User: How does this starting nanobody sit on its target, an integral membrane protein from Gracilibacillus, or possibly one domain of it?

Target: MQINQFIKQNREDWERLETLITQLQKKKSYAVIEEFQHTYQKVARQLSYSQTYFPNDNVTNYLNEIVAKAHNVLYQSQQSSWKQAYHSFQLNL

Starting nanobody: DVQLQASGGGSVQAGGSLRLSCVASQNLFNALTEGWYRQVPGSQRERVALILSRVTFYAGSVEGRFTISRDNAKNSIYLQMNNLKPEDSAVYYCRAFSDNIYWGQGTQVTVSS

Backbone model:
């Protein structure tokens, strides 16, 4: 697939991930977290494709950076849930 | 908070040119994306031009006529619009993404035949 076609087919997912990163920093809900995980996995596959076929292109640079931002947001969300579960477990003991 | 201030809109005849400007209140040197979108009343905003980590992309309807650029020293992005057509009439919004999405307030472009 040529790079212009790749970008055209996938840029909606990239903008959606930008939106979800922003939403998740402000307010967490199950619906947002589920859509975030789905979109993140989709864009991560697109990054893998881009690394293979366009390794030196700035689009791959962009995808690396947005996937890294999404990973950090997701990790922080999971870390909070883990800490909340651990705290609740200690209080019940 | 980052605020984006859009300007440069106006009325021109078909075939004319306009240059839109979008100035950020704070540094955007860490922005991943910058872009221009446009909206006609009753329709969704459409992407017109994007910068994705130095790579530029255009809607097919404006390719070859519009040029997006960034001036990091002035904390600004621009849209040079040449050979304007009546169908280019819309409110134009700038957008940036870094830690959040930031939108400009919009600037009206009206192209008469």
């Amino acid at each position: 697939m040529q790079i212009n076609q790749f970008i055209k087919q996938n840029r909606e997912d990239w903008e959606r991930l930008e939106t979800l990163i922003t939403q998740l920093q402000k307010k967490k809900s199950y619906a947002v977290i589920e859509e975030f995980q789905h979109t993140y996995q989709k864009v991560a596959r697109q990054l893998s494709y881009s690394q293979t076929y366009f390794p030196n292109d700035n689009v791959t640079n962009y995808l690396n950076e947005i996937v890294a931002k999404a990973h950090n947001v997701l990790y922080q969300s999971q870390q909070s849930s883990w800490k909340q579960a651990y705290h609740s477990f200690q209080l019940n003991l | 908070d980052v605020q984006l201030q859009a300007s440069g809109g106006g009325s021109v005849q078909a075939g004319g040119s306009l240059r839109l400007s979008c100035v950020a209140s704070q540094n955007l040197f860490n922005a991943l994306t910058e872009g221009w979108y446009r909206q006609v009343p009753g329709s969704q905003r459409e992407r017109v031009a994007l910068i994705l980590s130095r790579v530029t992309f255009y809607a097919g309807s404006v390719e070859g006529r519009f040029t997006i650029s960034r001036d990091n020293a002035k904390n600004s992005i621009y849209l040079q619009m040449n050979n304007l057509k009546p169908e280019d009439s819309a409110v134009y919004y700038c957008r940036a993404f870094s830690d959040n999405i930031y939108w400009g307030q919009g600037t009206q472009v009206t192209v008469s035949s």

Expert: It lies against a mostly helical surface. All structures and binding effects here come from computation, not from laboratory measurement. Numbering is sequential along each chain, not by an antibody scheme.

In CDR1, Leu32 rests against the target's Tyr62, Glu65, Ile66 and Lys69, while Thr33 hydrogen-bonds to Glu18. In CDR2, Leu52 meets the target's Trp14 and Tyr62, Ser53 meets Tyr62, Val55 meets Asn58, and Phe57 meets Ile7. From the framework, Tyr37 hydrogen-bonds to the target's Glu15, and Arg47 forms salt bridges with Glu12 and Glu15, close to the like-charged Arg11.

In CDR3, Arg95 pairs with the target's Glu15 and Glu18, and Phe97 lies against Glu18, Ile21 and Lys69. Asp99, Asn100 and Ile101 follow the helix bearing the target's Thr19, Thr22 and Gln25.

User: The first step is I101F, in CDR3. What happens?

Expert: The predicted effect is strongly negative. Ile101 touches the target's Thr19 and makes a backbone hydrogen bond to Thr22, whereas the variant has no reliable pose. A rigid ring may be too bulky against this helix.

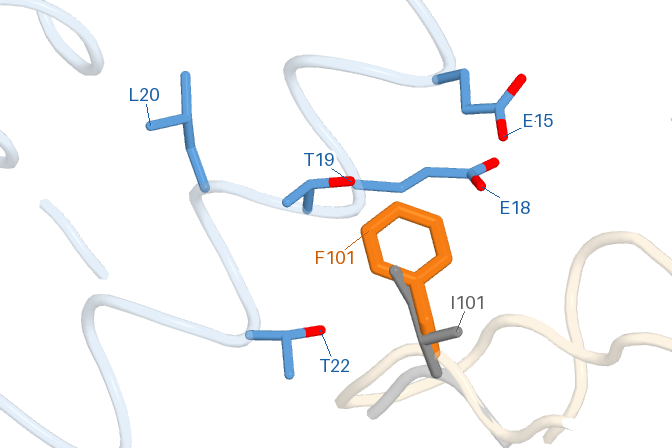
I101F overlaid on the earlier pose near Thr19 and Thr22, with the old side chain gray, the new one orange and target residues blue. Each close-up shows one of several predicted models, with close polar atoms joined by dashes; the text goes by what most predictions agree on, which may be fewer bonds.

User: What about R95V+F97H?

Expert: The pair scores far below the starting design, and no placement is convincing. It removes the charge that pairs with the target's Glu15 and Glu18 and puts a smaller, more polar ring by Ile21. Either could be responsible.

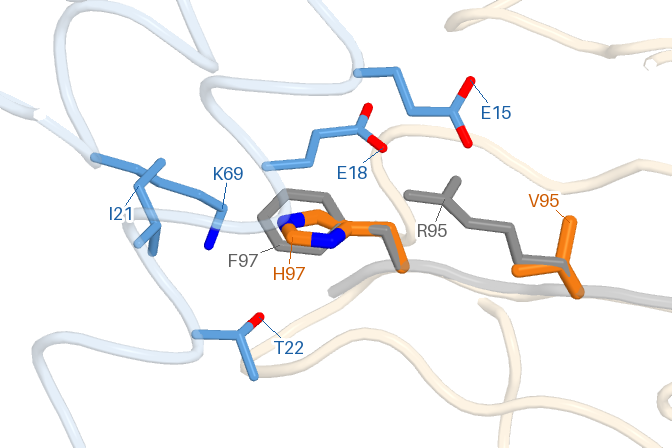
R95V+F97H overlaid on the earlier pose, with the target's Glu15, Glu18, Ile21 and Lys69.

User: How does S53A+D99N fare?

Expert: It is computed to be favorable and becomes the running best. Ala53 sits against the target's Asn58 and Val59, where serine touched Tyr62, and Asn99 keeps the backbone hydrogen bond to Gln25. A methyl group may suit Val59, and shedding a negative charge may suit a glutamate-rich surface, but their contributions cannot be separated.

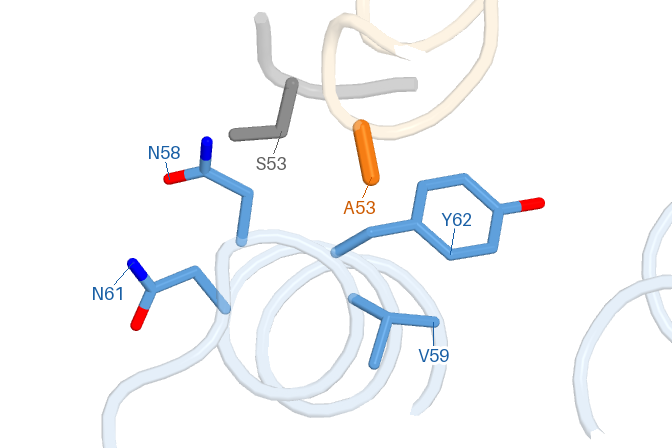
S53A beside the target's Asn58, Val59 and Tyr62.

User: And I101H on that design?

Expert: It is expected to hurt. Ile101 now lies against the target's Glu18, Thr19 and Thr22, and histidine trades the close fit on Thr22 for an added hydrogen bond to it. Other small contacts appear, but the binder's Tyr37 loses its hold on Glu15, which may outweigh them.

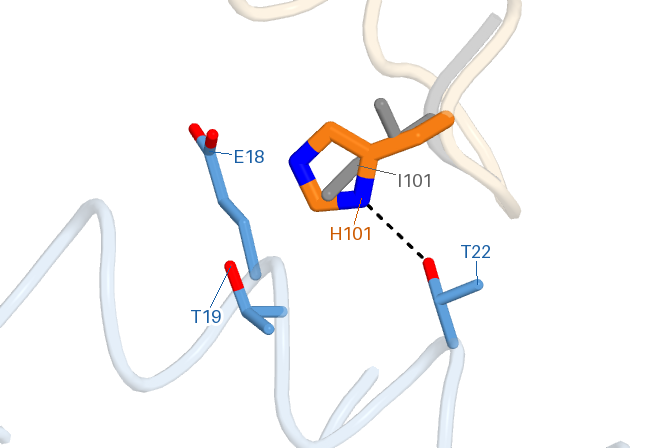
I101H with the target's Glu18, Thr19 and Thr22.

User: What does I101E do there?

Expert: It scores about level with the running best and is not kept. Glutamate retains the contacts with the target's Thr19 and Thr22 and adds a hydrogen bond to Thr19, but leaves Glu18. Gain and loss may cancel.

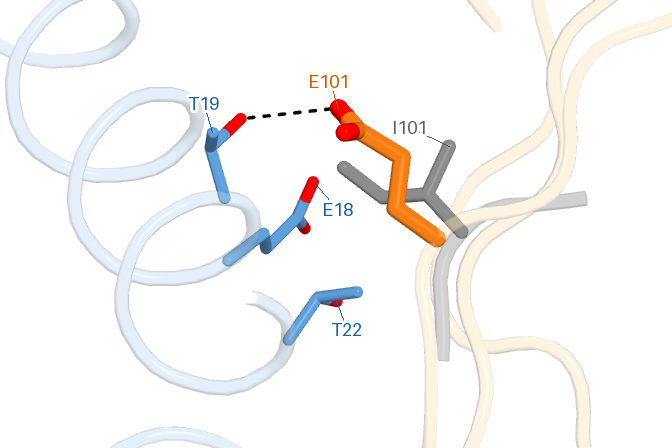
I101E with the target's Glu18, Thr19 and Thr22.

User: Next is F97L, also in CDR3.

Expert: This is computed to be highly unfavorable, leaving no dependable pose. Leucine is still hydrophobic, but probably cannot span the target's Glu18, Ile21 and Lys69 as the flat ring does.

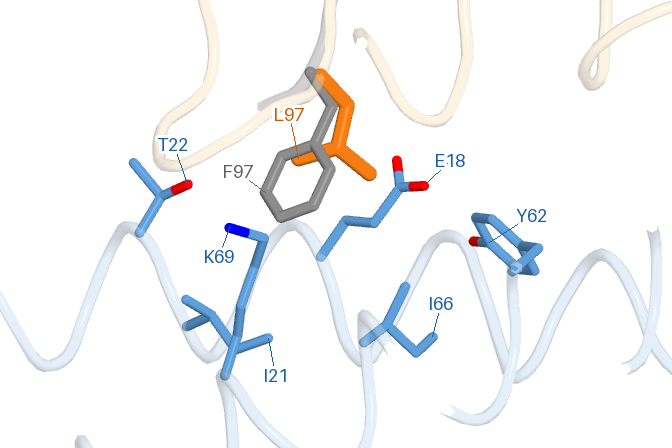
F97L overlaid on the earlier pose, among the target's Glu18, Ile21 and Lys69.

User: What comes of N100R?

Expert: The predicted effect is positive, making this the new running best. The contacts do not explain it: arginine still touches the target's Thr22, but gives up asparagine's hydrogen bond to Gln25 and approaches the like-charged Lys26.

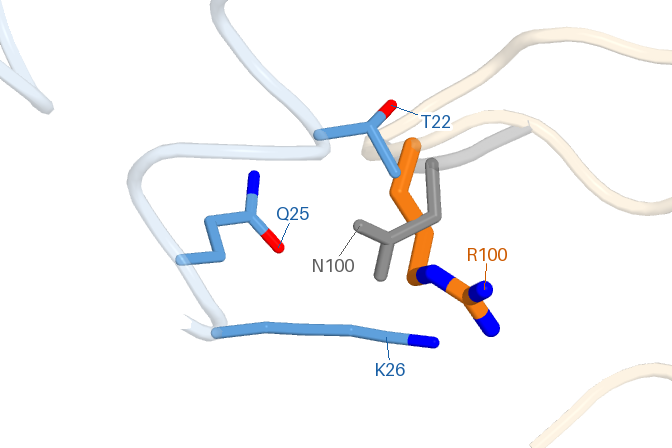
N100R near the target's Thr22, Gln25 and Lys26.

User: With Arg100 in place, how does I101E do?

Expert: Here it scores below the running best. As before, it gains a hydrogen bond to the target's Thr19 and loses contact with Glu18, so the contacts do not account for the difference. A substitution's predicted effect can depend on the design that receives it.

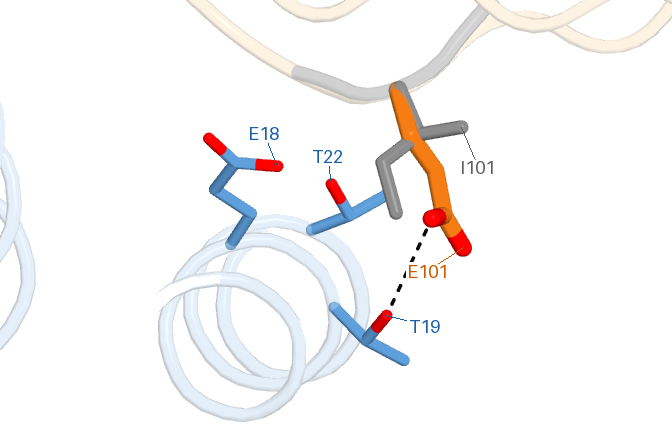
I101E beside the target's Glu18, Thr19 and Thr22.

User: What about F97W?

Expert: It is expected to hurt badly, and the nanobody can no longer be placed with confidence. Tryptophan's larger ring may not fit among the target's Glu18, Ile21 and Lys69. Since leucine also fares poorly, this site seems to select for shape as well as hydrophobicity.

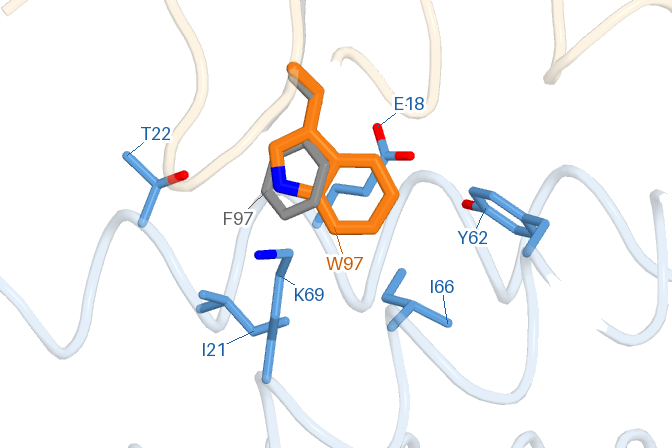
F97W overlaid on the earlier pose, among the target's Glu18, Ile21 and Lys69.

User: Over in CDR1, what does L32D do?

Expert: It scores far below the running best. Leucine lies along the target's Tyr62, Glu65 and Lys69. Aspartate keeps Tyr62 and forms a salt bridge with Lys69, to which the binder's Ser98 adds a backbone hydrogen bond, but the Glu65 contact goes. Losing nonpolar surface and placing a negative charge near Glu65 probably cost more than those bonds return.

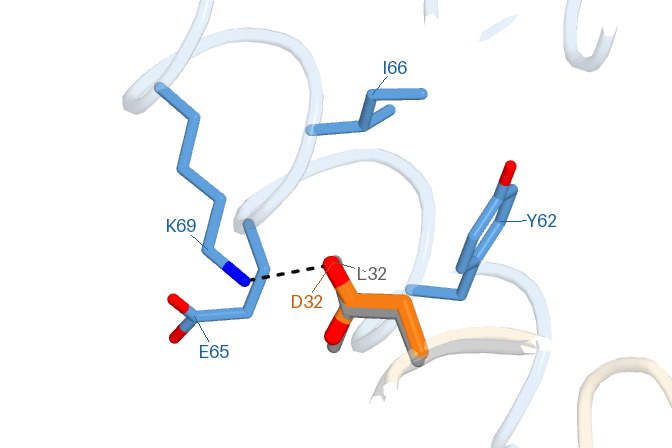
L32D with the target's Tyr62, Glu65, Ile66 and Lys69.

User: And R95L, in CDR3?

Expert: The predicted effect is severely negative, with no trustworthy pose. In the running best, Arg95 forms a salt bridge with the target's Glu18, which leucine cannot do. That pairing looks like an anchor.

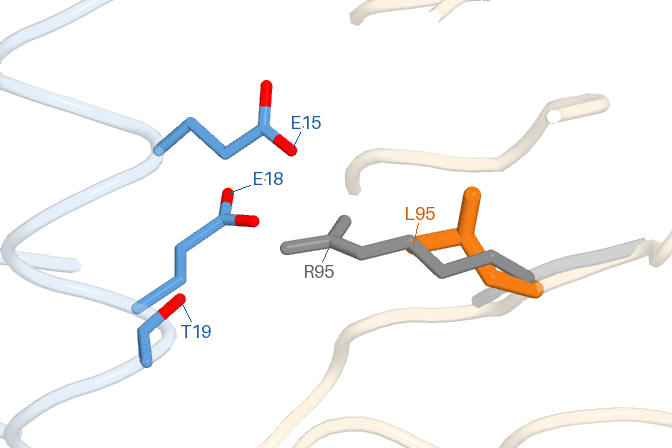
R95L overlaid on the earlier pose, near the target's Glu15, Glu18 and Thr19.

User: How about V55Y, in CDR2?

Expert: It is expected to help and is carried forward. Val55 by now has no stable target contact, while tyrosine reaches Ile7 and the loop residue Asp57, hydrogen-bonding to the latter. The binder's Phe57 also picks up the target's Lys8. A ring tipped with a hydroxyl seems well matched to this mixed nonpolar and acidic patch.

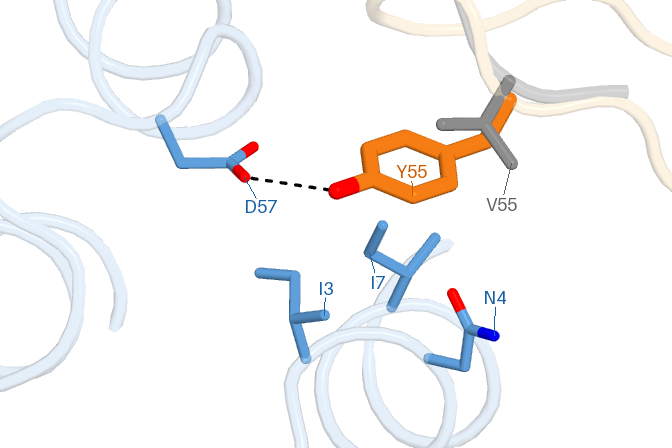
V55Y with the target's Ile3, Asn4, Ile7 and Asp57.

User: What happens with A53V+F97N?

Expert: Together they are computed to be very unfavorable, and the pose becomes uncertain. Valine adds bulk where alanine meets the target's Asn58 and Val59, and asparagine removes the ring from Glu18, Ile21 and Lys69. Earlier steps make position 97 the likely cause, but valine is not tested alone.

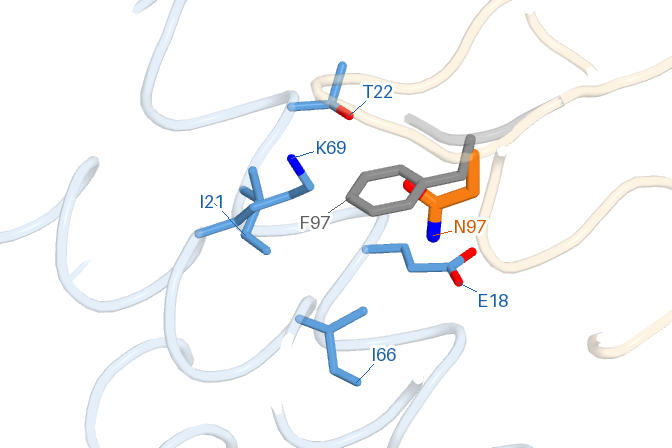
F97N overlaid on the earlier pose, with the target's Glu18, Ile21 and Lys69.

User: What does L32Q do?

Expert: Its predicted effect is negative. Glutamine stays against the target's Tyr62 and Glu65 and hydrogen-bonds to Glu65, but loses Lys69. As with aspartate, a new polar bond apparently cannot replace leucine's nonpolar fit.

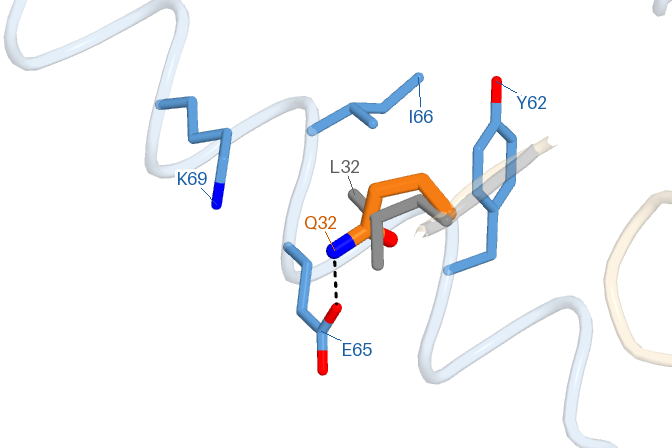
L32Q with the target's Tyr62, Glu65 and Lys69.

User: And N30T, in the same loop?

Expert: The predicted effect is essentially neutral, so Asn30 stays. Neither side chain makes lasting contact with the target.

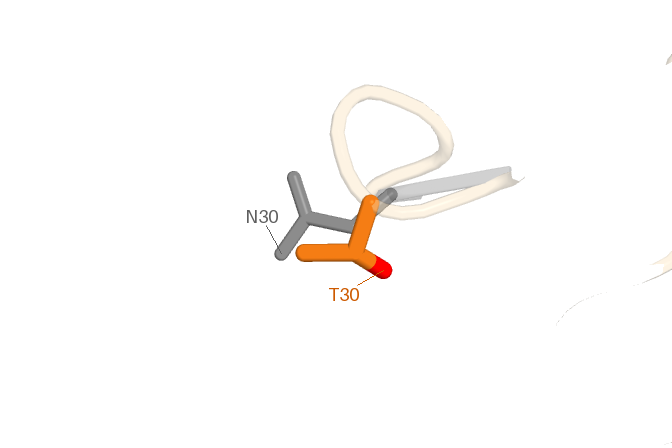
N30T, with no target residue close enough to be drawn.

User: How does R100Q compare?

Expert: It scores about the same as the running best, which keeps Arg100. Both side chains lean on the target's Thr22. This suggests that positive charge is not essential here, and that length may matter more.

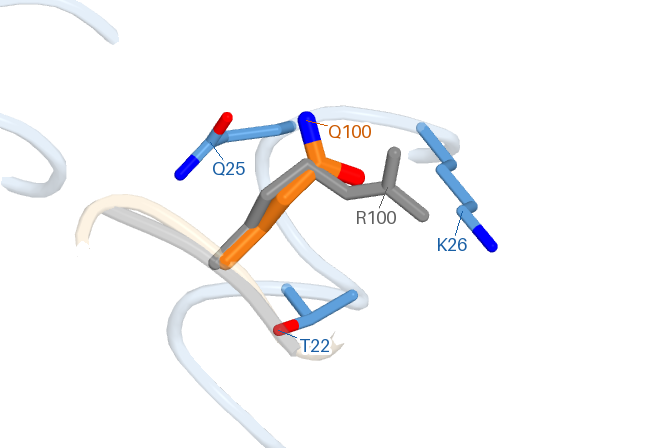
R100Q near the target's Thr22, Gln25 and Lys26.

User: What about R54L+I101T?

Expert: The pair is expected to hurt considerably. In CDR2, Leu54 settles against the target's Asn58, which arginine only grazes. Thr101 adds a hydrogen bond to Thr22 but no longer covers Glu18 or Thr19. That lost coverage is a plausible cause, though neither substitution is isolated.

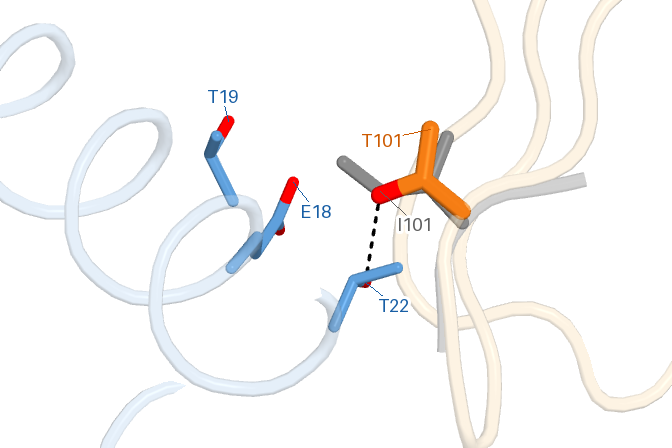
I101T with the target's Glu18, Thr19 and Thr22.

User: And A53S+S98W?

Expert: This is computed to be unfavorable. Ser53 hydrogen-bonds to the backbone of the target's Asn58 but leaves Val59, and in CDR3 Trp98 only brushes Lys69, as serine does. The binder's Phe57 also loses Lys8, and its Phe97 loses Lys69. Either substitution could lie behind the drop.

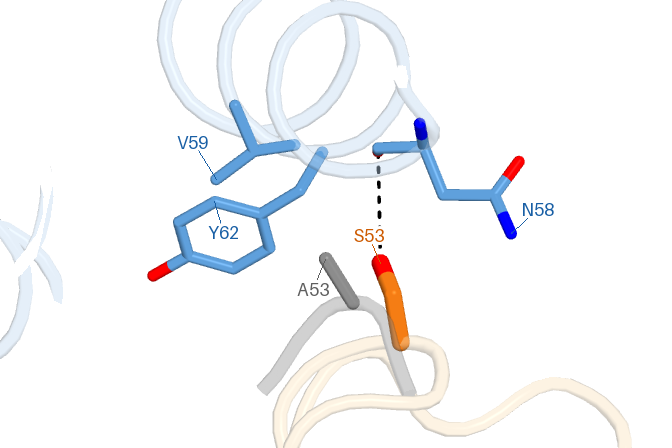
A53S beside the target's Asn58, Val59 and Tyr62.

User: What does Y55G do?

Expert: It scores far below the running best, without a credible pose. Glycine gives up the contacts with the target's Ile7 and Asp57. Since valine supported a pose without those contacts, glycine may also make CDR2 too flexible.

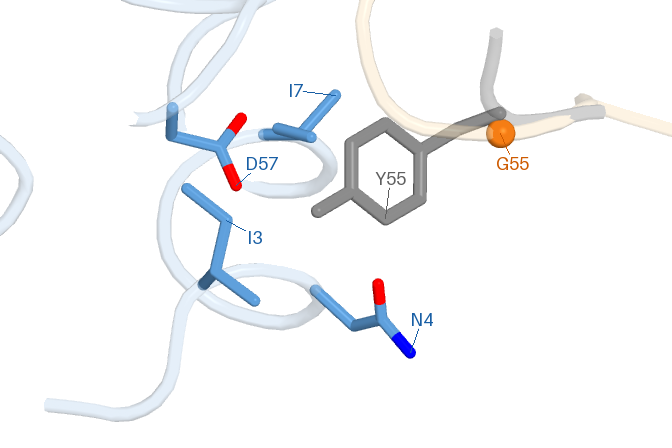
Y55G overlaid on the earlier pose, near the target's Ile7 and Asp57.

User: Which design is best overall?

Expert: The one carrying S53A+V55Y+D99N+N100R, which scores far above the start and has a confidently predicted interface.

Final nanobody: DVQLQASGGGSVQAGGSLRLSCVASQNLFNALTEGWYRQVPGSQRERVALILARYTFYAGSVEGRFTISRDNAKNSIYLQMNNLKPEDSAVYYCRAFSNRIYWGQGTQVTVSS

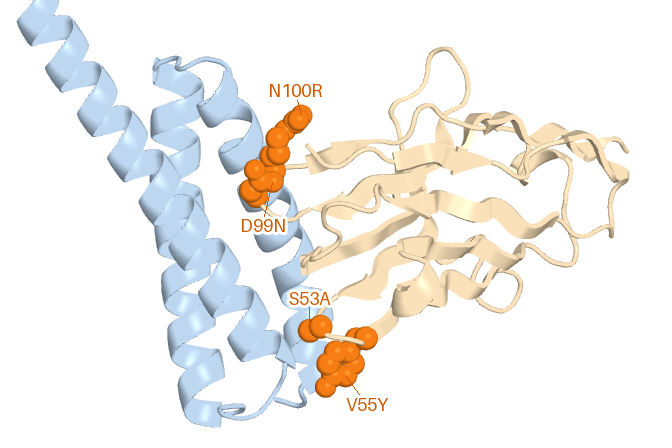
The final complex, with the target pale blue, the binder pale orange and the side chains that differ from the start as orange spheres.

User: So what does this target want from a binder?

Expert: The predictions favor a shape-matched nonpolar fit with a few well-placed polar anchors. On the binder, that means phenylalanine at 97 against the target's Glu18, Ile21 and Lys69, arginine at 95 paired with Glu18, and leucine at 32 along Tyr62. Tyrosine at 55 reaches the target's Ile7 and Asp57, and isoleucine at 101 covers Glu18, Thr19 and Thr22.

Position 100 accepts arginine or glutamine, and position 30 seems indifferent between asparagine and threonine. Ala53 and Asn99 are favored as a pair. The binder's Thr33, Tyr37, Arg47, Leu52 and Phe57 also contact the target, but are never varied.

The predictions argue against resizing Phe97, removing the charge at 95, or putting a ring at 101 or glycine at 55. They also discourage trading nonpolar contact at 32 or 101 for a hydrogen bond or salt bridge, an exchange that never improves the design in these steps.